A loop of proline and glycine gives an antibody few side chains to grip, leaving mostly backbone that must trade its hydrogen bonds with water for new ones. The site studied here, on a Ras-associating domain-containing protein from Salmonidae, set such a loop among hydrophobic and acidic residues. The binder was an antibody Fv, numbered sequentially along each chain. Nothing was assayed: a model predicted every structure and every effect on binding.

The target sequence was: MLAGRSSKRQLFLLPGGIERHLKIKTCSVSLDAIEELCNEIGLHRLESMDEYAIFLVTHRGQNVRPLNKREYILDIATEAEPVDSNYSLWFRRVIWTQPLKFDNELCVTMHYNQV

The starting design was: VH: EVQLQESGPSLVKPSQTLSLTCSVTGDSITSEGWSWIRKFPGNKLEYMGYINSKGNTYYHPSLKSRISITRDTSKNQYYLQLNSVTTEDTATYYCASNGLYVWGAGTTVTVSS VL: DIVLTQSPATLSVTPGDSVSLSCRASQSVGLEVHWYQQKSHESPRLLIKYTKARASGIPSRFSGSGSGTDFTLSINSVETEDFGMYFCQQLSSFPFTFGGGTKLEIK

Modelled complex:
């Protein structure tokens, strides 16, 4: 549990099988991680950062949820760990879903980012 | 500063198993993922697979039946094993950090009778 | 597997020329393309990560552009140490395939 902790090194999965640990504070939100990871991949323009999100991935990839930019990362990690100790946070480009995918927009978004 | 060095035989006979070692210095092999790449004669590169920081492995589909990537965290080494080799497996083999930020020097392996 | 097609296969230039090397993907790979240089008897060296970001220690004469399926490595004013092989790689979908390479050689 993260009770009493002010920070944690949190793992993020980038495209290409690249792993990065970021120092995440209790006040750190998803947007903070997006900004740092965009700098890692060389994206310095604000419009490019809107194309990326942090995804919570659970159940061996069966459940994929994009984080809202203002969600607290340590709260998300703390809530996910007892449910799935193998959870992961993915940094991926958000691709607008096709109109043909009315029922599975979230799953379709992650599928395109992985492909 | 992370450094990688491949070691293993330079000559392997067909149908045998090719075994290579990558020695990593300057970082723990559990801190990130590690790849094997090979370069065929004629300058064609193939990404063979990788082992991630948790020890999970991912293999090129064409090699999946004969490849194994393992590691020994106490020696800070990871390994490539390629079974049932043919002359078409003749290549220079490289180890590298994932994303291929850092490469080993490479080791040339010839598969010949 | 995503196929990357590099063109031209060989590019003959005089030092001081500016050149562009093409990499085309068989399907969209977003911005997830790396570029590598390999000189004779050396291992590959990362030049550009994620389409545009120069790796540490890479001279500013190297730049990358593109998105989706079409990517370009540009070398402004080629220097004698730049001759060798250049490869693109996609990192969007495993296996993380490479292009066939472009040989940059002296005219």
């Amino acid at each position: 549990m993260l009770a009493g902790r002010s920070s944690k090194r949190q793992l993020f999965l980038l495209p290409g099988g690249i792993e990065r640990h970021l120092k995440i504070k209790t006040c750190s939100v998803s947007l903070d991680a997006i900004e740092e990871l965009c700098n890692e991949i060389g994206l310095h323009r604000l419009e490019s950062m809107d194309e990326y999100a942090i995804f919570l991935v659970t159940h061996r990839g069966q459940n994929v949820r994009p984080l809202n930019k203002r969600e607290y990362i340590l709260d998300i990690a703390t809530e996910a760990e007892p449910v799935d100790s193998n959870y992961s946070l993915w940094f991926r480009r958000v691709i607008w879903t096709q109109p043909l995918k009315f029922d599975n927009e979230l799953c379709v978004t992650m599928h395109y980012n992985q492909v | 500063e992370v450094q990688l060095q491949e070691s293993g035989p330079s000559l392997v006979k067909p149908s045998q198993t090719l075994s290579l070692t990558c020695s990593v210095t300057g970082d723990s092999i559990t801190s990130e993922g590690w790849s094997w790449i090979r370069k065929f004669p004629g300058n064609k590169l193939e990404y063979m697979g990788y082992i991630n920081s948790k020890g999970n492995t991912y293999y090129h589909p064409s090699l999946k039946s004969r490849i194994s990537i393992t590691r020994d965290t106490s020696k800070n080494q990871y390994y490539l094993q390629l079974n049932s080799v043919t002359t078409e497996d003749t290549a220079t083999y490289y180890c590298a950090s994932n994303g291929l930020y850092v490469w080993g020097a490479g080791t040339t392996v010839t598969v010949s009778s | 597997d995503i196929v990357l097609t590099q063109s031209p296969a060989t590019l003959s230039v005089t030092p001081g020329d500016s050149v562009s090397l093409s990499c085309r993907a068989s399907q969209s790979v977003g911005l997830e393309v790396h570029w590598y240089q390999q000189k004779s008897h050396e291992s590959p060296r990362l030049l550009i990560k994620y389409t545009k970001a120069r790796a540490s220690g890479i001279p500013s004469r190297f730049s990358g552009s593109g998105s989706g399926t079409d990517f370009t490595l540009s070398i402004n004013s080629v220097e004698t140490e730049d001759f060798g092989m250049y490869f693109c790689q996609q990192l969007s979908s495993f296996p993380f395939t490479f292009g066939g390479g472009t040989k940059l050689e002296i005219k």

At the start, light-chain E32, Y50, L91 and F96 and heavy-chain Y50 and N98 surrounded the target's P15-G16-G17 loop. Heavy-chain S53 hydrogen-bonded to target E19, while heavy-chain Y101 and light-chain Y50 and L31 covered target I18, I41 and L43. Each trial applied its swaps to the parent, meaning the best design up to that point.

The first trial paired light-chain G30->W with K49->I and scored level with the parent. The tryptophan packed against target R93 and I95, where glycine had only grazed R93, and the isoleucine stayed as marginal to target E40 and I41 as the lysine had been. Elsewhere contacts came and went, with light-chain L31 leaving target L43, so gains and losses may have cancelled. Neither swap was kept.

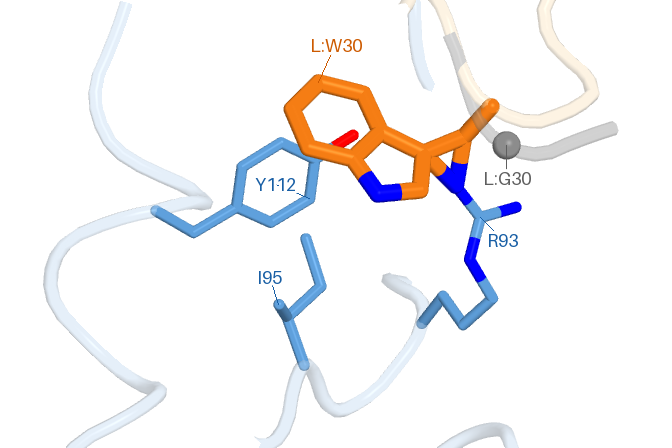
Light-chain G30->W near target R93, I95 and Y112, with the old side chain gray, the new one orange and target residues blue. Dashes in these pictures mark polar contacts in a single prediction; the description keeps to bonds found in a majority of the models.

Heavy-chain G99->M, made with light-chain K49->R and S92->D, was computed to be strongly unfavorable. All three original residues had been in only faint contact with the target, yet the variant could not be placed reliably. Heavy-chain G99 lay near target G16 and I18, so methionine might have crowded the loop, though the trial could not single out a cause.

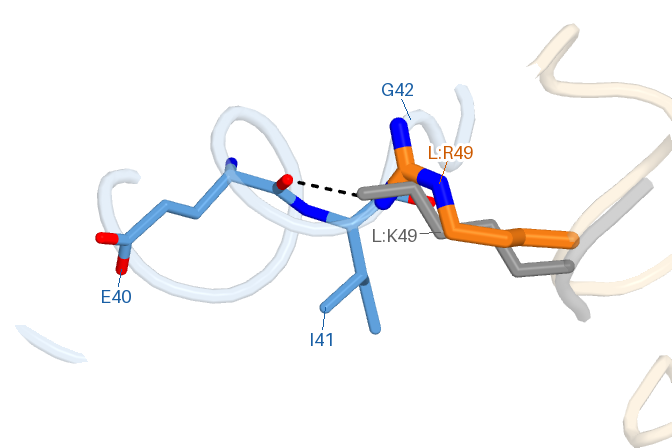
Light-chain K49->R beside target E40, I41 and G42.

Combining heavy-chain E32->G with light-chain L91->S scored far below the parent, and no dependable complex emerged. The glutamate had merely brushed target E19, but the leucine, in CDR-L3, had packed on target G16 and shared a backbone hydrogen bond with it. Serine has the same backbone, so any harm at that position more plausibly came from losing the nonpolar side chain.

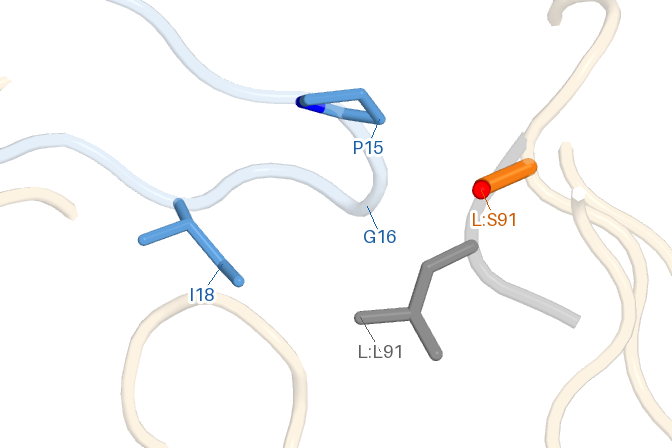
Light-chain L91->S with target P15, G16 and I18.

Light-chain F94->E, tried alone, was expected neither to help nor to hurt. The phenylalanine had made no lasting contact, and the glutamate only skimmed target N113 and V115. Although the light chain lost some contacts with target P15 and I18, position 94 seemed to contribute little in this pose. The parent was retained.

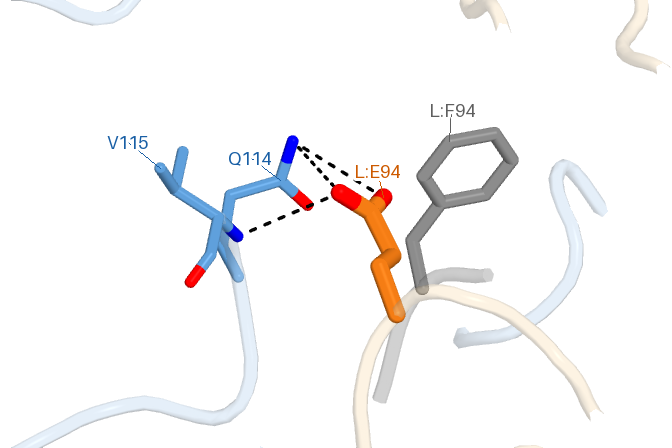
Light-chain F94->E near target Q114 and V115, with the old binder laid onto the new pose.

Three light-chain swaps, L31->I, L91->S and F96->W, together scored well below the parent. The modelled pose became uncertain after this change to one residue that packed on target L43 and two that packed on target G16. Shrinking one neighbor of that glycine while enlarging the other may have spoiled a close fit.

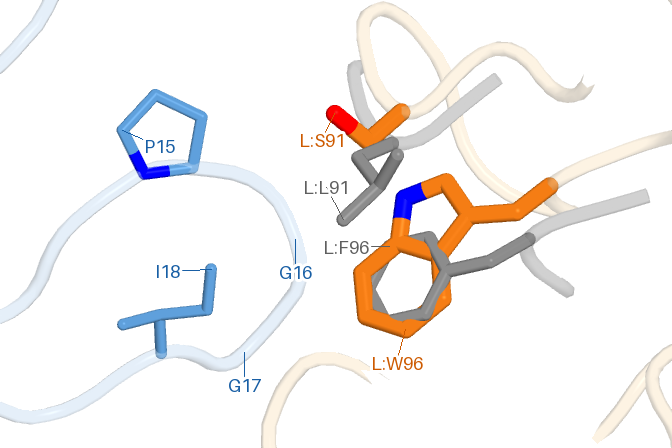
Light-chain F96->W and L91->S around target P15, G16, G17 and I18.

The next trial, light-chain L31->A plus Y50->T, was expected to hurt badly. The leucine had covered target L43, and the CDR-L2 tyrosine had done two jobs, hydrogen-bonding to the backbone of target P15 and packing on I18 and I41. Threonine has a hydroxyl but lacks the ring and its reach. With both side chains shortened, the model found no convincing arrangement.

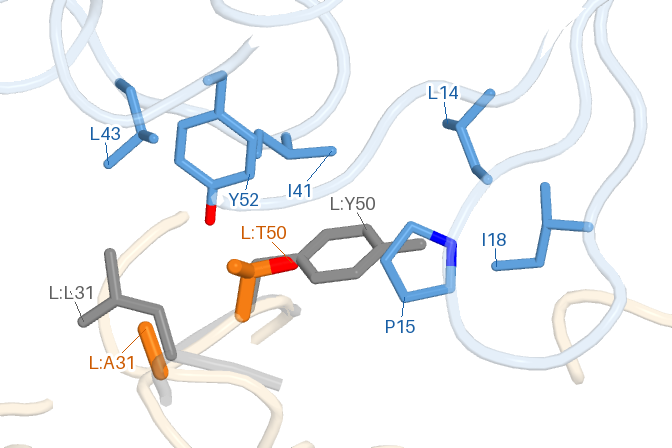
Light-chain Y50->T and L31->A, laid onto the parent's pose, near target P15, I18, I41 and L43.

Light-chain G30->Y, L31->I and L91->S were computed to be very unfavorable as a set. They altered residues facing target R93, L43 and G16, respectively, and left no trustworthy pose to inspect. Every variant carrying serine at light-chain 91 had now lost its pose, which cast suspicion on that swap, although it never appeared alone.

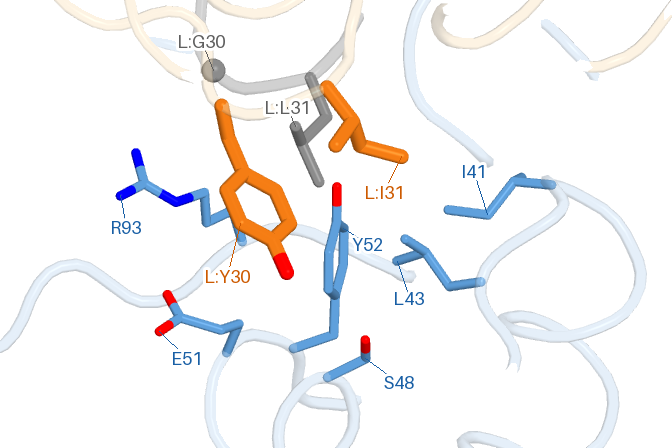
Light-chain G30->Y and L31->I near target L43, E51, Y52 and R93.

With light-chain E32->L and F96->S, the design scored far below the parent. The glutamate had rested on target P15 and the phenylalanine on G16, so two supports of the loop changed at once, and the binding position became unclear. A flat ring can lie close against glycine backbone, something a small, polar serine is unlikely to reproduce.

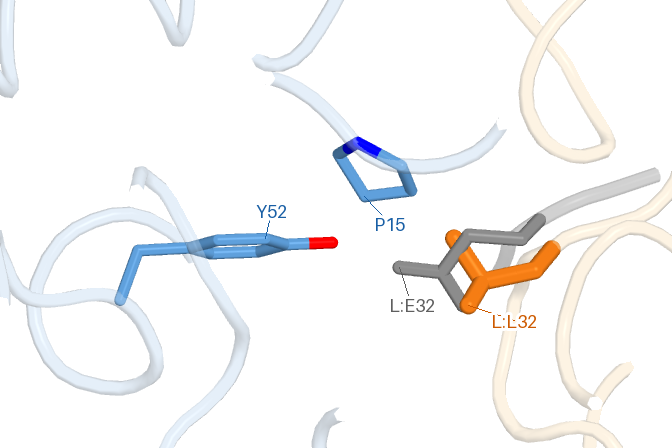
Light-chain E32->L by target P15 and Y52, with the variant laid onto the parent's pose.

The single swap light-chain A53->V scored above the parent and was carried forward. Alanine had sat at the fringe of target I41 and G42, while valine held no consistent contact at all. The contacts therefore did not explain the gain.

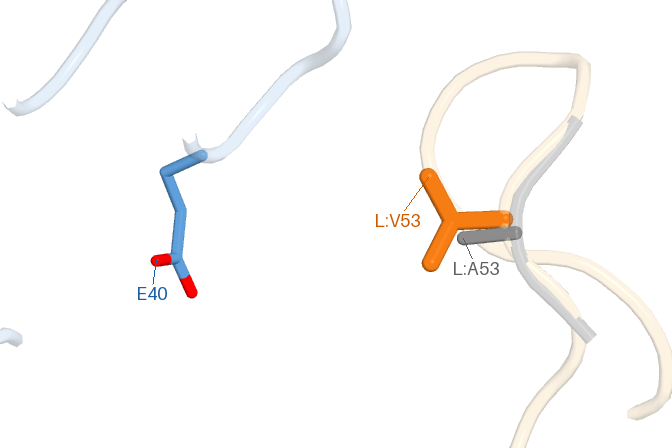
Light-chain A53->V near target E40, with the old binder laid onto the new pose.

On this new parent, light-chain L91->V with F96->S was expected to hurt greatly. The leucine had packed on target P15 and G16 and the phenylalanine on G16, and making both smaller left the complex poorly defined. This was the second such result with serine at light-chain 96, again alongside another swap.

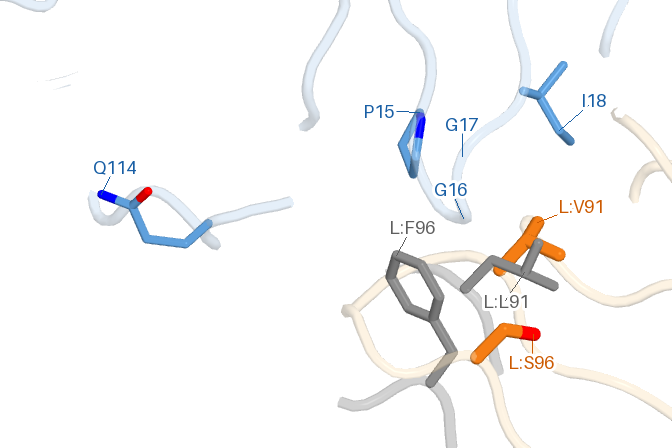
Light-chain L91->V and F96->S around target P15, G16, G17 and I18.

Light-chain Q27->N and F94->Y were jointly computed to be strongly unfavorable. Position 27 stayed clear of the target in both forms. At 94, phenylalanine had packed on target Q114 in this parent, whereas tyrosine packed on E105. That shift was the visible difference, but it did not obviously account for so large a drop.

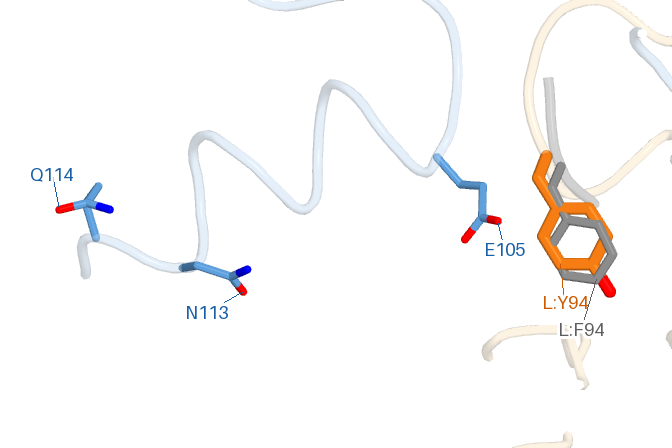
Light-chain F94->Y among target E105, N113 and Q114.

By itself, light-chain L91->Y scored far below the parent. Leucine had fitted against target P15 and G16 while its backbone bonded to G16, and with tyrosine the model could not settle on a pose. Here the effect belonged to one swap, suggesting that the space beside the loop was too tight for an aromatic ring.

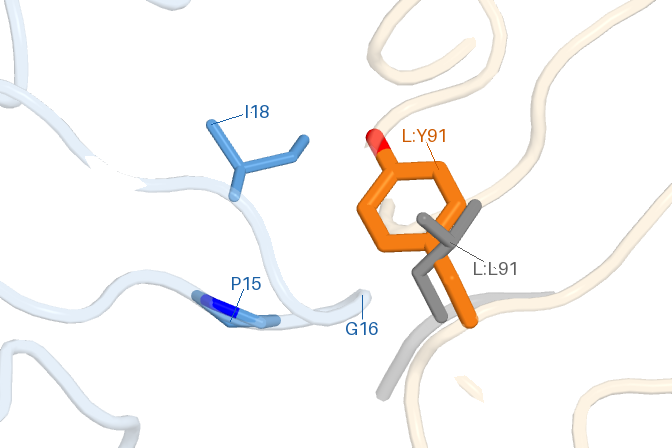
Light-chain L91->Y against target P15, G16 and I18.

Heavy-chain G33->S together with light-chain V29->I was computed to be favorable, and both swaps entered the parent. The CDR-H1 glycine had hardly reached target E19, but serine hydrogen-bonded to it and to the backbone of target G17. A small hydroxyl suits such closely spaced polar partners. The isoleucine only grazed target R93, as valine had, so serine was the likelier contributor, though it was not tested separately. Heavy-chain G99 also gained a backbone hydrogen bond to target R20.

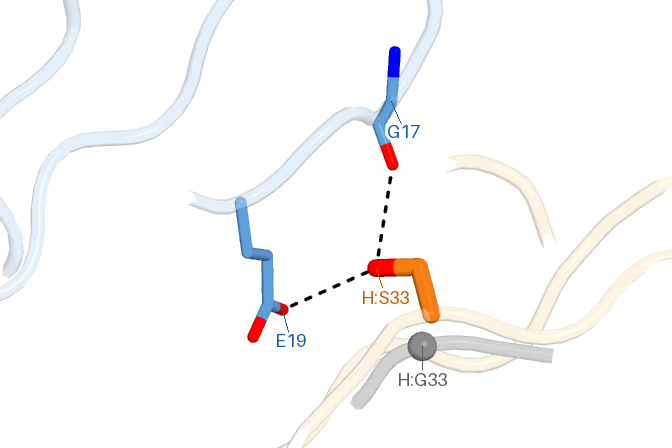
Heavy-chain G33->S with target G17 and E19.

In CDR-H2, heavy-chain S53->K and K54->Q were expected to hurt severely. The serine had anchored target E19 through both backbone and side-chain hydrogen bonds, and the lysine had bonded to the backbone of target Y87. The variant had no reliable pose. Lysine might seem a natural partner for glutamate, but its length may have been incompatible with this short-range geometry.

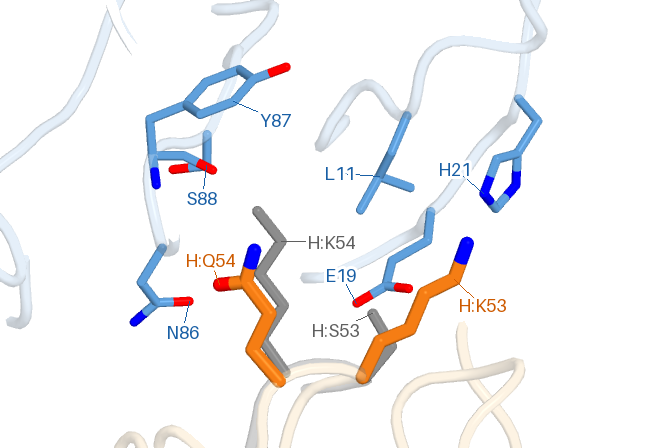
Heavy-chain S53->K and K54->Q, laid onto the parent's pose, near target E19, N86 and Y87.

Heavy-chain S33->I, accompanied by light-chain R54->L and F96->W, scored well below the parent. Isoleucine packed on target G17 and E19 but could not replace serine's hydrogen bonds, and heavy-chain Y50 and N98 lost their hold on G17, with N98 bonding to G16 instead. The tryptophan kept phenylalanine's contacts with target G16 and G17, and light-chain 54 remained outside the interface. Covering polar groups without pairing them was a plausible source of the penalty.

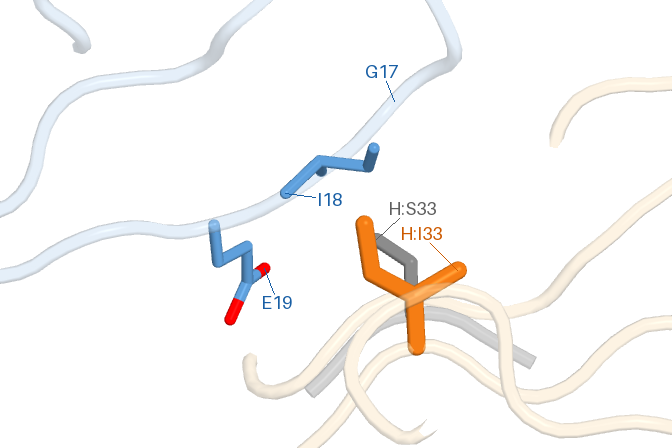
Heavy-chain S33->I beside target G17, I18 and E19.

The light-chain trio G30->Y, L31->I and L91->V was expected to help, and it became the parent. Where glycine had scarcely met target R93, tyrosine packed on L43, E51, Y52 and R93. Isoleucine stayed on target L43, and valine preserved both the packing on P15 and G16 and the backbone bond. Light-chain V53 now packed on target I41, while the heavy chain lost its hydrogen bonds to target R20.

Tyrosine's broad new footprint was the most apparent gain, though it was not isolated. The same two CDR-L1 swaps had scored poorly with serine at light-chain 91. Valine's nonpolar bulk may have made the difference, but the parent had also changed in between.

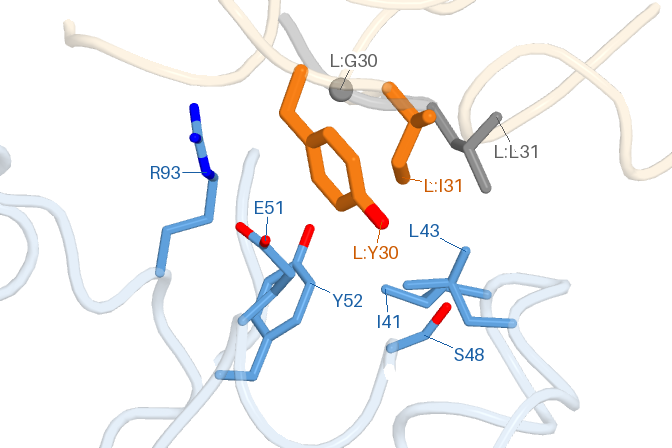
Light-chain G30->Y and L31->I near target L43, E51, Y52 and R93.

Tried again on this parent, light-chain F94->E was computed to be highly unfavorable. The phenylalanine now packed on target E105, and replacing it left no credible pose. Glutamate would remove that packing and bring two negative charges together. This could explain why the same swap had been neutral when the position had no steady partner.

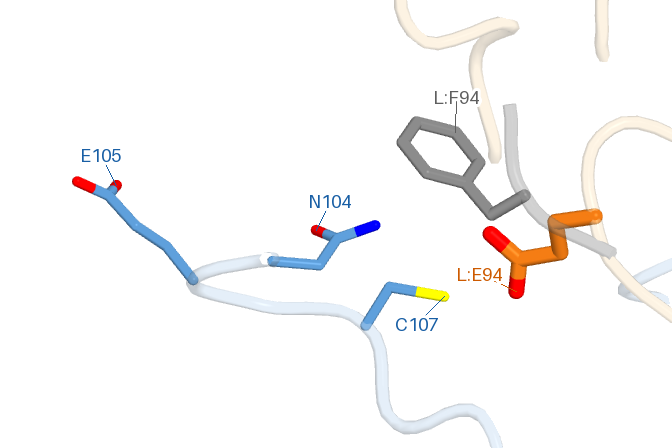
Light-chain F94->E near target N104, E105 and C107.

Heavy-chain K54->R scored below the parent and was not kept. Arginine retained both the positive charge and the hydrogen bond to the backbone of target Y87, so the contacts gave no clear reason for the decline.

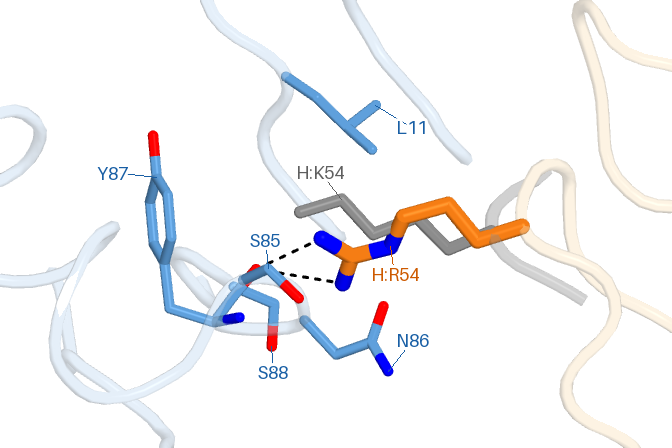
Heavy-chain K54->R with target S85, N86, Y87 and S88.

The best design overall carried heavy-chain G33->S and light-chain V29->I, G30->Y, L31->I, A53->V and L91->V. It scored far above the starting design, with a confidently predicted interface.

Its sequence was: VH: EVQLQESGPSLVKPSQTLSLTCSVTGDSITSESWSWIRKFPGNKLEYMGYINSKGNTYYHPSLKSRISITRDTSKNQYYLQLNSVTTEDTATYYCASNGLYVWGAGTTVTVSS VL: DIVLTQSPATLSVTPGDSVSLSCRASQSIYIEVHWYQQKSHESPRLLIKYTKVRASGIPSRFSGSGSGTDFTLSINSVETEDFGMYFCQQVSSFPFTFGGGTKLEIK

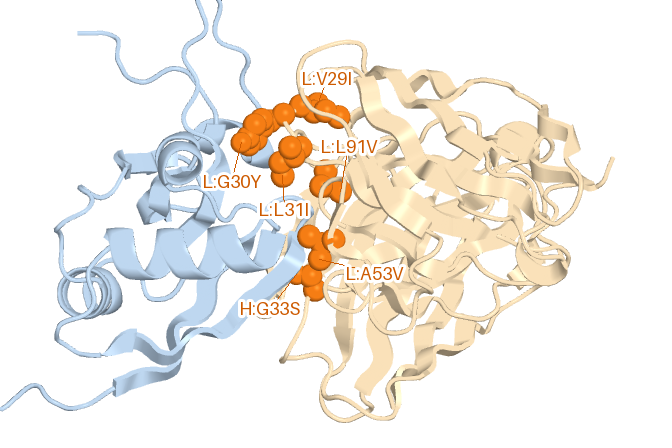
The whole final complex, with the target pale blue, the binder pale orange and side chains that differ from the start as orange spheres.

For this target, the predictions favored a close fit around the P15-G16-G17 loop: valine or leucine at light-chain 91, phenylalanine at 96, glutamate at 32, and a tyrosine at 50 that bonded to the loop backbone while covering target I18 and I41. Target E19 was best served by small hydrogen-bonding serines at heavy-chain 33 and 53, with lysine at 54 reaching the backbone of target Y87. At the margins, the preferred design placed light-chain Y30 and I31 over target L43, V53 on target I41, and F94 against target E105.

The predictions argued most directly against tyrosine at light-chain 91, an acid at light-chain 94 once it faced target E105, and arginine at heavy-chain 54. With less certainty, because the swaps came in groups, they also disfavored serine at light-chain 91 or 96, loss of the ring at light-chain 50, and bulky replacements for the two heavy-chain serines.